# Interface mutations in a minibinder against a GST N-terminal domain-containing protein

The target is a GST N-terminal domain-containing protein from Pseudomonadota.

Target sequence: MIDLYTWGTPNGRKISIALEELGIPYTVFSIDIGKDEQFDPDFLKISPNNKVPAIVDQDNGLALMESGAILLYLAKKTGKLLPQNEADYWDALQWLMWQMAGVGPMLGQVHHFVRFNQGKSDYAEARYLNEGRRLYDVLDDRLSEREFMFGRLFDC

Starting binder: MSFYVGVGILVLMFSPAVQSKEVREFTREKAKIYLNTDDIQEAVDAFEEIDEFVFESYYKRKYQ

Predicted starting complex, target first:
Amino acid sequence: MIDLYTWGTPNGRKISIALEELGIPYTVFSIDIGKDEQFDPDFLKISPNNKVPAIVDQDNGLALMESGAILLYLAKKTGKLLPQNEADYWDALQWLMWQMAGVGPMLGQVHHFVRFNQGKSDYAEARYLNEGRRLYDVLDDRLSEREFMFGRLFDC
Amino acid sequence: MSFYVGVGILVLMFSPAVQSKEVREFTREKAKIYLNTDDIQEAVDAFEEIDEFVFESYYKRKYQ
Repeated sequence: MIDLYTWGTPNGRKISIALEELGIPYTVFSIDIGKDEQFDPDFLKISPNNKVPAIVDQDNGLALMESGAILLYLAKKTGKLLPQNEADYWDALQWLMWQMAGVGPMLGQVHHFVRFNQGKSDYAEARYLNEGRRLYDVLDDRLSEREFMFGRLFDC
Repeated sequence: MSFYVGVGILVLMFSPAVQSKEVREFTREKAKIYLNTDDIQEAVDAFEEIDEFVFESYYKRKYQ
């Protein structure tokens, strides 16, 4: 039984999708970031970074923040989601880290400067828009050679 | 407020319900827009549409 602390954000969706794919029962606890509930002292004990998503695993009491870490935790707990052989495991992990460190934060900056603050900085708009273009080109190249983002072609 | 556009990419990593061929074809169509447009809002729209396509494809197949 997993307690999922989330809001209606894309990062929350990746954890609920993972839990559904794994068949893990879970309870949703809404953290309304529009009301600053992510700063509540009780939530900070679960997520010191004051962001959603976060989980508590009721089986062992583990509290965990960061959607990438949560996905890795669930993969280890179930033996699913990630390849078992070492080469494919690290291939998957590098792309997870690419999304966590590059795509997520940089497209967040694109939203901030291009979508919500257009005109405040031509330099920032161009910088982050071009980074968004670059990241999607990397994705396209990866997908052009593979059936799935991770793993190898399989007979089945 | 922080937005994490591109989260749909992670769904590809962990869900066999979403096929990378369809996502790749949709992404390539959107690349014609985000690489060539003079309208920076249209470029951002193209990025967001890729994420929404992945989520919509997952939910349509999972819960249809």

All structures and binding changes are computed rather than measured, and reflect how each variant's modelled interface is rated.

1. The starting binder, as template, receives histidine in place of Tyr34, methionine in place of Val44 and glutamate in place of Asp45. Tyr34 contacts target Arg133 and Tyr136, Val44 rests on target Val114 and Arg115, and Asp45 pairs with that arginine. Predicted binding is weaker. No reliable structure emerges, so the cause is unclear.

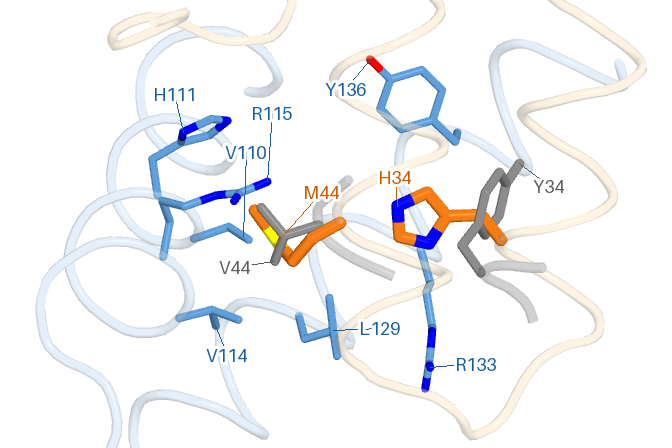
Methionine in place of Val44 and histidine in place of Tyr34 (old side chains gray, new orange), with target Val114, Arg115, Arg133 and Tyr136 (blue). Dashes in these pictures mark polar contacts in a single prediction; a bond that most other predictions lack is treated as absent in the text.

2. This mutant has histidine in place of Phe3, which grazes target His111, and alanine in place of Arg28, which forms a salt bridge with target Asp140. The pair is predicted to destabilize the complex. The new geometry is uncertain, but alanine cannot keep the bridge, a plausible cost.

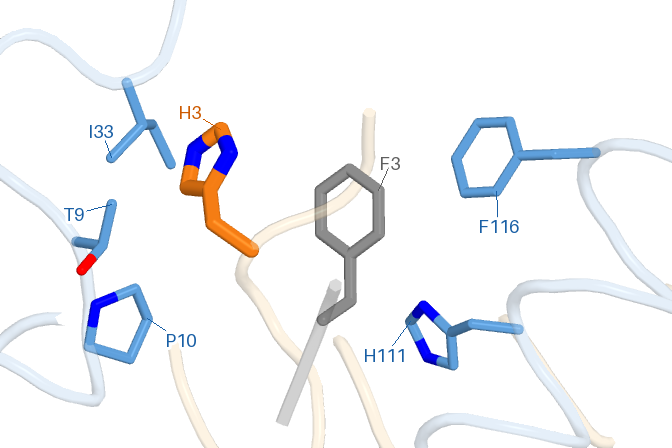
Histidine in place of Phe3, with target Pro10, His111 and Phe116.

3. Tyrosine stands in place of both Val5, which contacts target Leu107 and His111, and Phe14, which contacts target Leu71 and Leu81. Predicted binding is essentially unchanged. Tyr5 hydrogen-bonds to His111 and Tyr14 to the backbone of target Lys14, perhaps only repaying the cost of removing water from their hydroxyls.

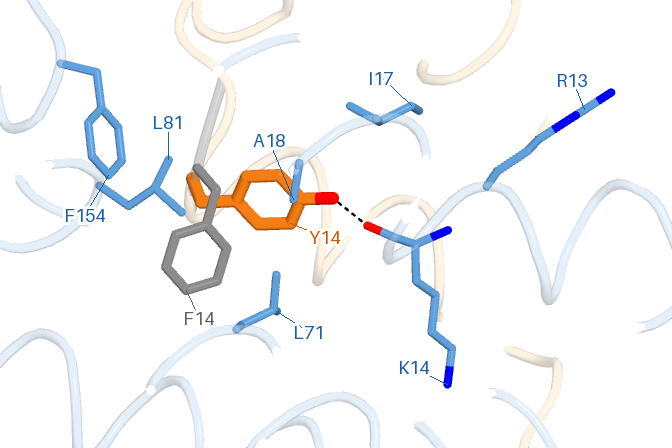
Tyrosine in place of Phe14, with target Lys14, Leu71 and Leu81.

4. The mutations are phenylalanine in place of Met13, histidine in place of Leu35 and tyrosine in place of Gln41. On the target, Met13 meets Trp95, Leu96, Met149 and Phe150, Leu35 meets Arg133, and Gln41 hydrogen-bonds to Val114, Arg115 and Gln118. Predicted stability stays about level. Phe13 keeps most of the hydrophobic patch, His35 bonds to target Asp137 and Tyr41 to Gln118, suggesting an even exchange.

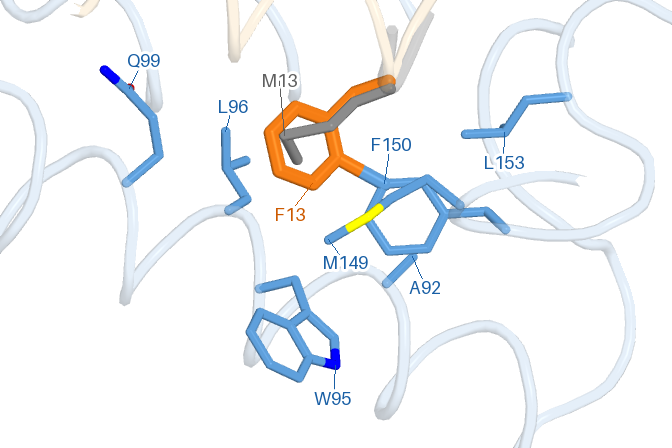
Phenylalanine in place of Met13, with target Trp95, Met149 and Phe150.

5. Glutamine in place of Arg28 accompanies tyrosine in place of both Leu35 and Phe47. The first two originally contact target Asp140 and Arg133, respectively, while Phe47 lies against target Leu129, Gly132, Arg133 and Tyr136. The combination is predicted to weaken binding. The binder cannot be placed reliably, though a lost salt bridge or a buried hydroxyl could be responsible.

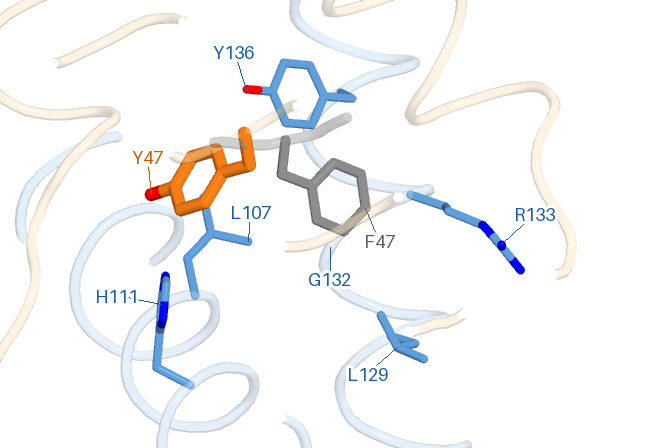
Tyrosine in place of Phe47, with target Leu129, Gly132 and Tyr136.

6. Glutamine appears in place of Val44, which contacts target Val114 and Arg115, and tryptophan in place of Phe55, which covers target Arg13 and Ile17. Weaker binding is predicted. Without a dependable structure, added polarity at 44 and added bulk at 55 remain possible explanations.

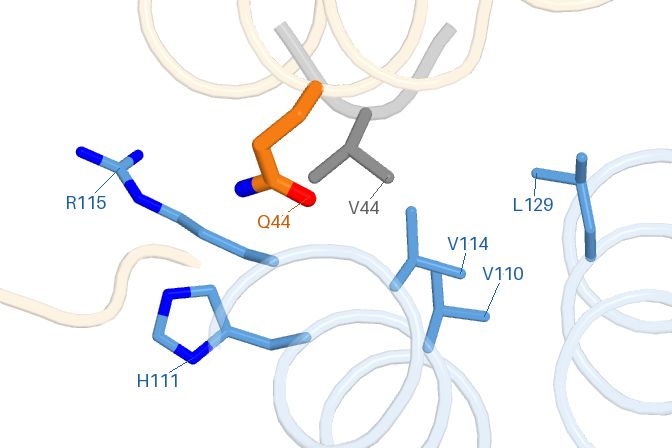
Glutamine in place of Val44, with target Val114 and Arg115.

7. This mutant carries tyrosine in place of Phe3, valine in place of Ile9 and threonine in place of Ser15. Of the originals, only Ile9 makes substantial contact, with target Val103 and Leu139. Predicted binding hardly moves. Val9 trades Val103 for target Gln99 and the other two stay peripheral, which probably explains the tolerance.

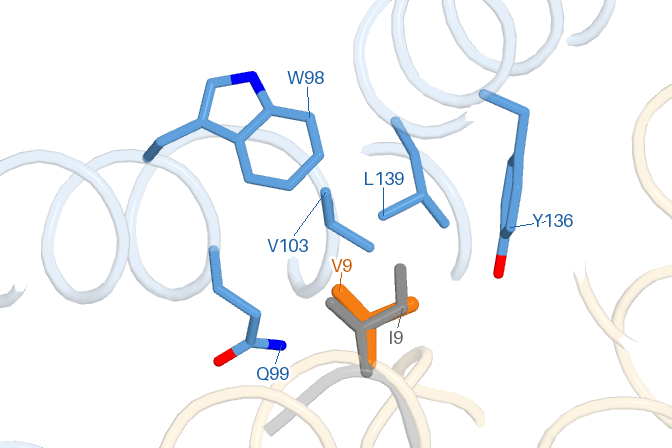
Valine in place of Ile9, with target Gln99, Val103 and Leu139.

8. Leucine goes in place of both Arg28, the partner of target Asp140, and Asp51, which skims target Tyr136. Predicted binding is far weaker, and the bound arrangement is unresolved. This is another setback involving Arg28, suggesting that its charge matters, although the change at 51 may add to the damage.

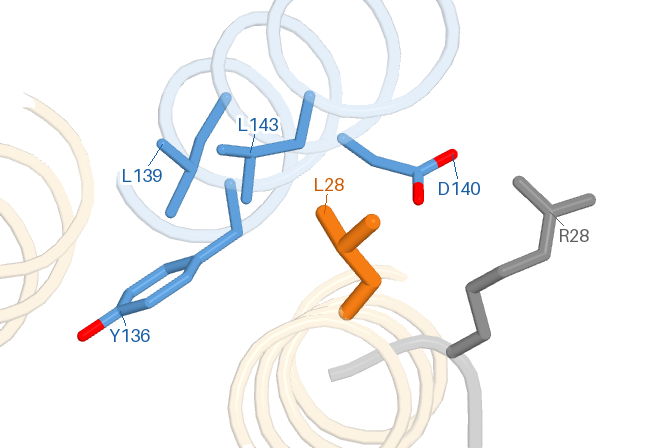
Leucine in place of Arg28, overlaid on the template's pose, with target Asp140 and Leu143.

9. Phenylalanine in place of Leu10 is paired with glutamate in place of Gln41. Leu10 touches target Lys14 and Gln99, and Gln41 bonds to target Val114, Arg115 and Gln118. The predicted effect is neutral. Phe10 additionally reaches target residues including Leu71, Leu96 and Met100, while Glu41 exchanges its hydrogen bonds for a salt bridge to Arg115. A gain at one site may offset a loss at the other.

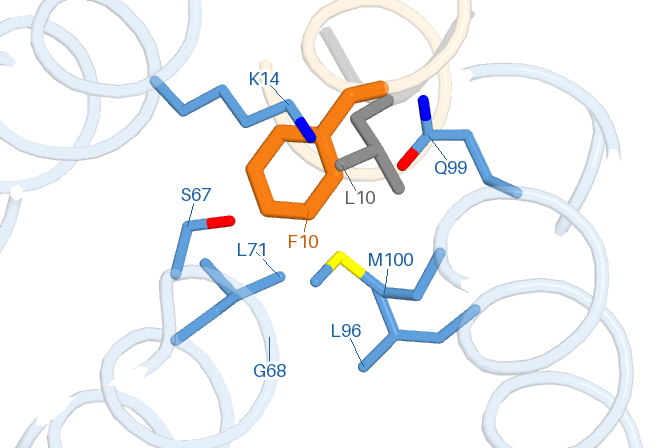
Phenylalanine in place of Leu10, with target Leu71, Leu96 and Met100.

10. Asparagine sits in place of Leu35, which leans on target Arg133, and histidine in place of Lys62, which pairs with target Glu21. Predicted binding is much the same. Asn35 adds a hydrogen bond to target Asp137, and His62 loses the salt bridge, which seems either dispensable or compensated.

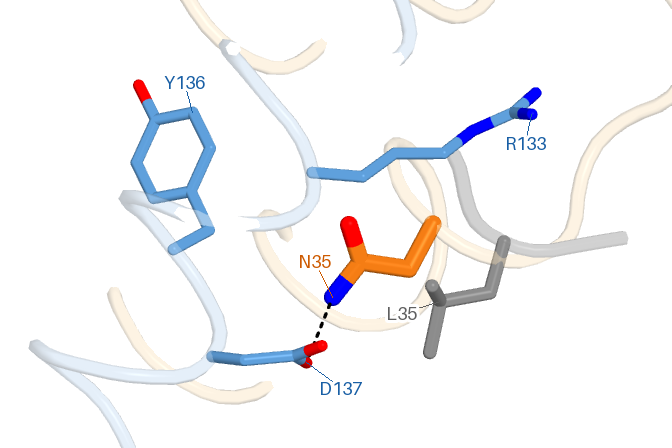
Asparagine in place of Leu35, with target Arg133 and Asp137.

11. Leucine in place of Phe3, a marginal neighbour of target His111, joins tryptophan in place of Met13, which occupies the patch around target Trp95 and Phe150. These mutations are predicted to destabilize the complex. No trustworthy structure results, but since phenylalanine is tolerated at 13, the larger indole may exceed the available space.

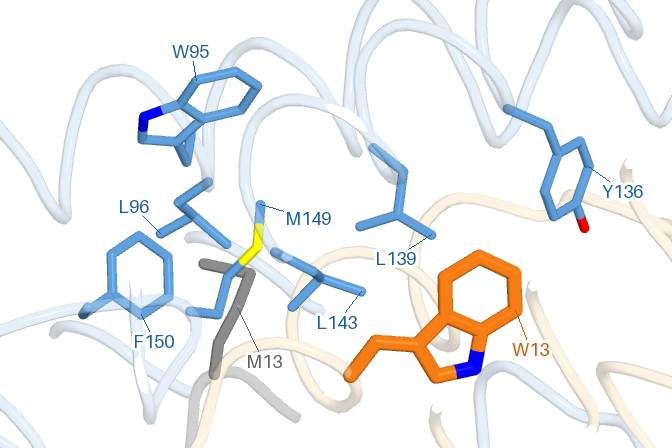
Tryptophan in place of Met13, overlaid on the template's pose, with target Trp95, Met149 and Phe150.

12. The binder takes phenylalanine in place of Leu10, isoleucine in place of Leu35 and methionine in place of Phe47. On the target, Leu10 touches Lys14 and Gln99, Leu35 touches Arg133, and Phe47 touches Leu129, Gly132, Arg133 and Tyr136. Predicted binding is far stronger, and this mutant becomes the template. Phe10 fills the pocket lined by target Leu71, Leu96 and Met100, and Ile35 shifts to target Tyr136 and Asp137. Met47 keeps Tyr136 and reaches target Leu107, Val110 and His111, perhaps because a flexible chain fits where a rigid ring cannot. Better hydrophobic packing is the likely cause, but no mutation earns sole credit, and Phe10 also occurs in the neutral mutant 9.

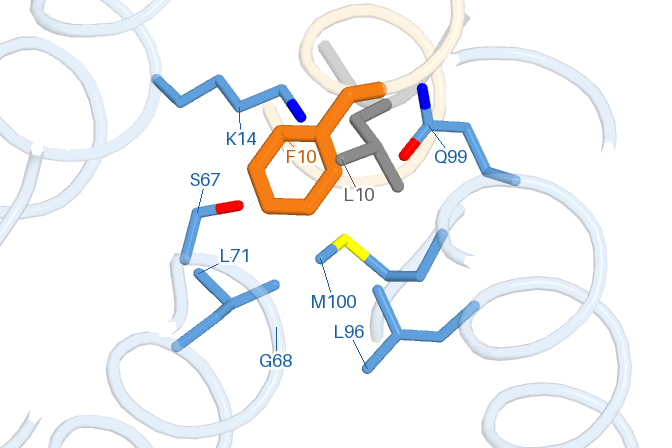
Phenylalanine in place of Leu10, with target Lys14, Leu71, Leu96 and Met100.

13. Proline is set in place of Ile40, which contacts target Val114 and Leu129, and leucine in place of Phe55, which contacts target Arg13 and Ile17. The pair is predicted to strengthen binding, and both mutations pass into the template. Pro40 keeps only Leu129 and Leu55 scarcely reaches Ile17, so local contacts do not explain the gain. Elsewhere, binder Lys32 gains a salt bridge to target Asp140, and binder Pro16 meets target Phe154, possibly reflecting a small repositioning.

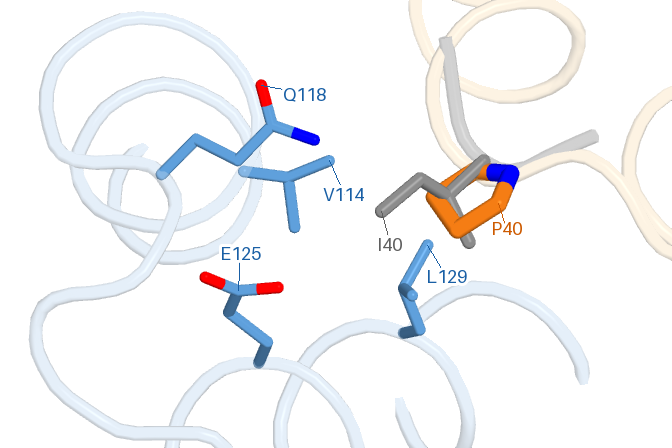
Proline in place of Ile40, with target Val114 and Leu129.

14. This mutant has tyrosine in place of Gly6, histidine in place of Phe10 and leucine in place of Tyr58. The Gly6 backbone bonds to target Gln99, Phe10 occupies its pocket, and Tyr58 rests on target Ile17 and Glu21. Binding is predicted to weaken. Tyr6 picks up target Pro10 and Leu107, among others, but loses the backbone bond. His10 retains only target Lys14 and Gln99, and Leu58 only Ile17. The lost packing and backbone bond probably outweigh the additions.

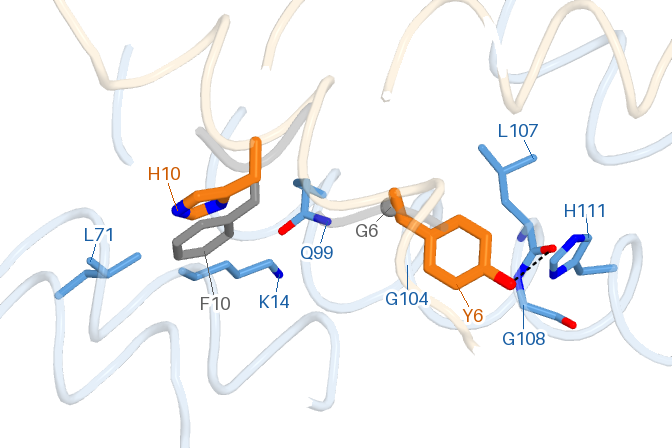
Histidine in place of Phe10 and tyrosine in place of Gly6, with target Lys14, Gln99 and Leu107.

15. Arginine in place of the pocket residue Phe10 comes with methionine in place of Ala31, which touches target Tyr136. Predicted stability is comparable to the template's. Arg10 lies against target Leu96 and hydrogen-bonds to target Ser67 and Gln99, while Met31 extends to target Leu139 and Asp140. These contacts may balance repulsion between Arg10 and target Lys14.

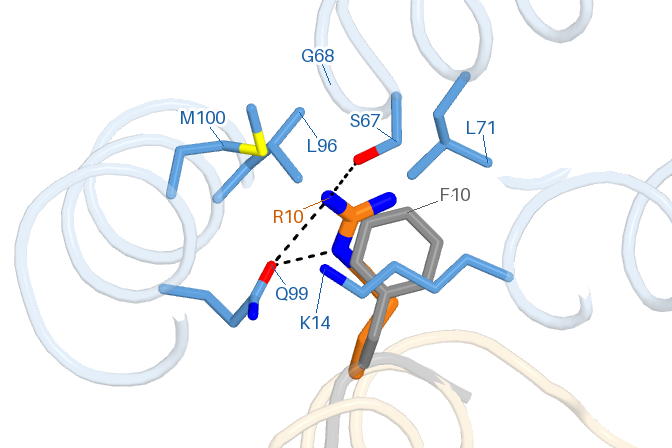
Arginine in place of Phe10, with target Lys14, Ser67 and Gln99.

16. Methionine stands in place of Val5, which contacts target Leu107 and His111, and glutamine in place of Lys32, which pairs with target Asp140. Little change in binding is predicted. Met5 adds target Gly108, and Gln32 holds Asp140 through a hydrogen bond. The charge at 32 may be expendable because binder Arg28 remains.

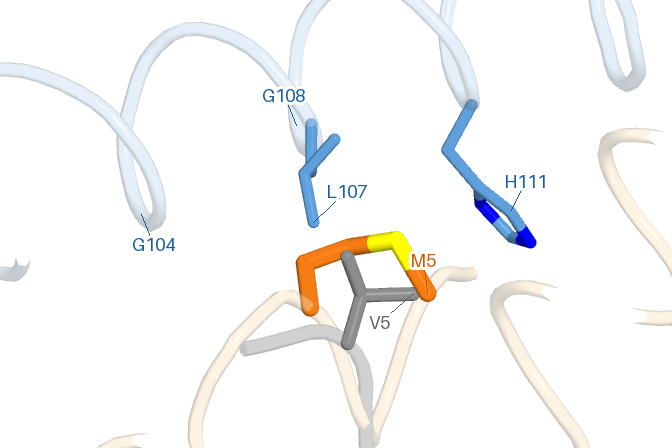
Methionine in place of Val5, with target Leu107, Gly108 and His111.

The best design overall is mutant 13, whose predicted binding is far stronger than that of the starting binder. It carries Phe10, Ile35 and Met47 from mutant 12, together with Pro40 and Leu55.

Final binder: MSFYVGVGIFVLMFSPAVQSKEVREFTREKAKIYINTDDPQEAVDAMEEIDEFVLESYYKRKYQ

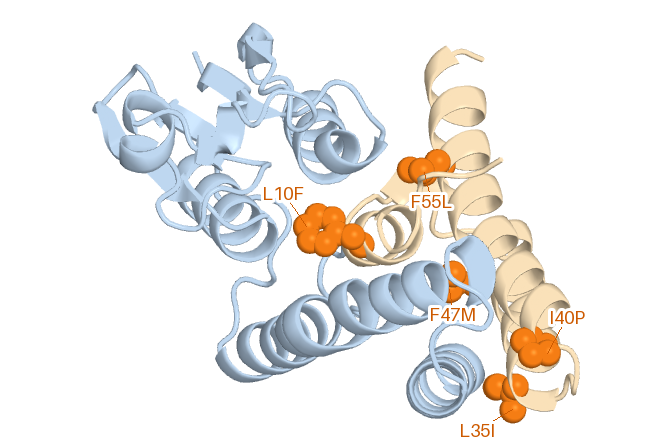
The final complex, with the target pale blue, the binder pale orange and side chains that differ from the start as orange spheres.

The predictions favor a binder with well-fitted hydrophobic side chains. Phenylalanine at 10 fills the pocket of target Leu71, Leu96 and Met100, in combination with flexible methionine at 47 and isoleucine at 35, both against target Tyr136. Methionine or phenylalanine suits position 13, beside target Trp95 and Phe150, and proline at 40 with leucine at 55 is favored as a pair. The preferred polar contacts are arginine at 28 opposite target Asp140 and acidic residues at 45 and 48 opposite target Arg115.

The predictions argue most consistently against removing Arg28. They also disfavor mutants containing tryptophan at 13 or 55, a longer residue in place of Val44, or histidine at 10 with tyrosine at 6. Because the mutations are made in groups, each preference for a single position remains an inference.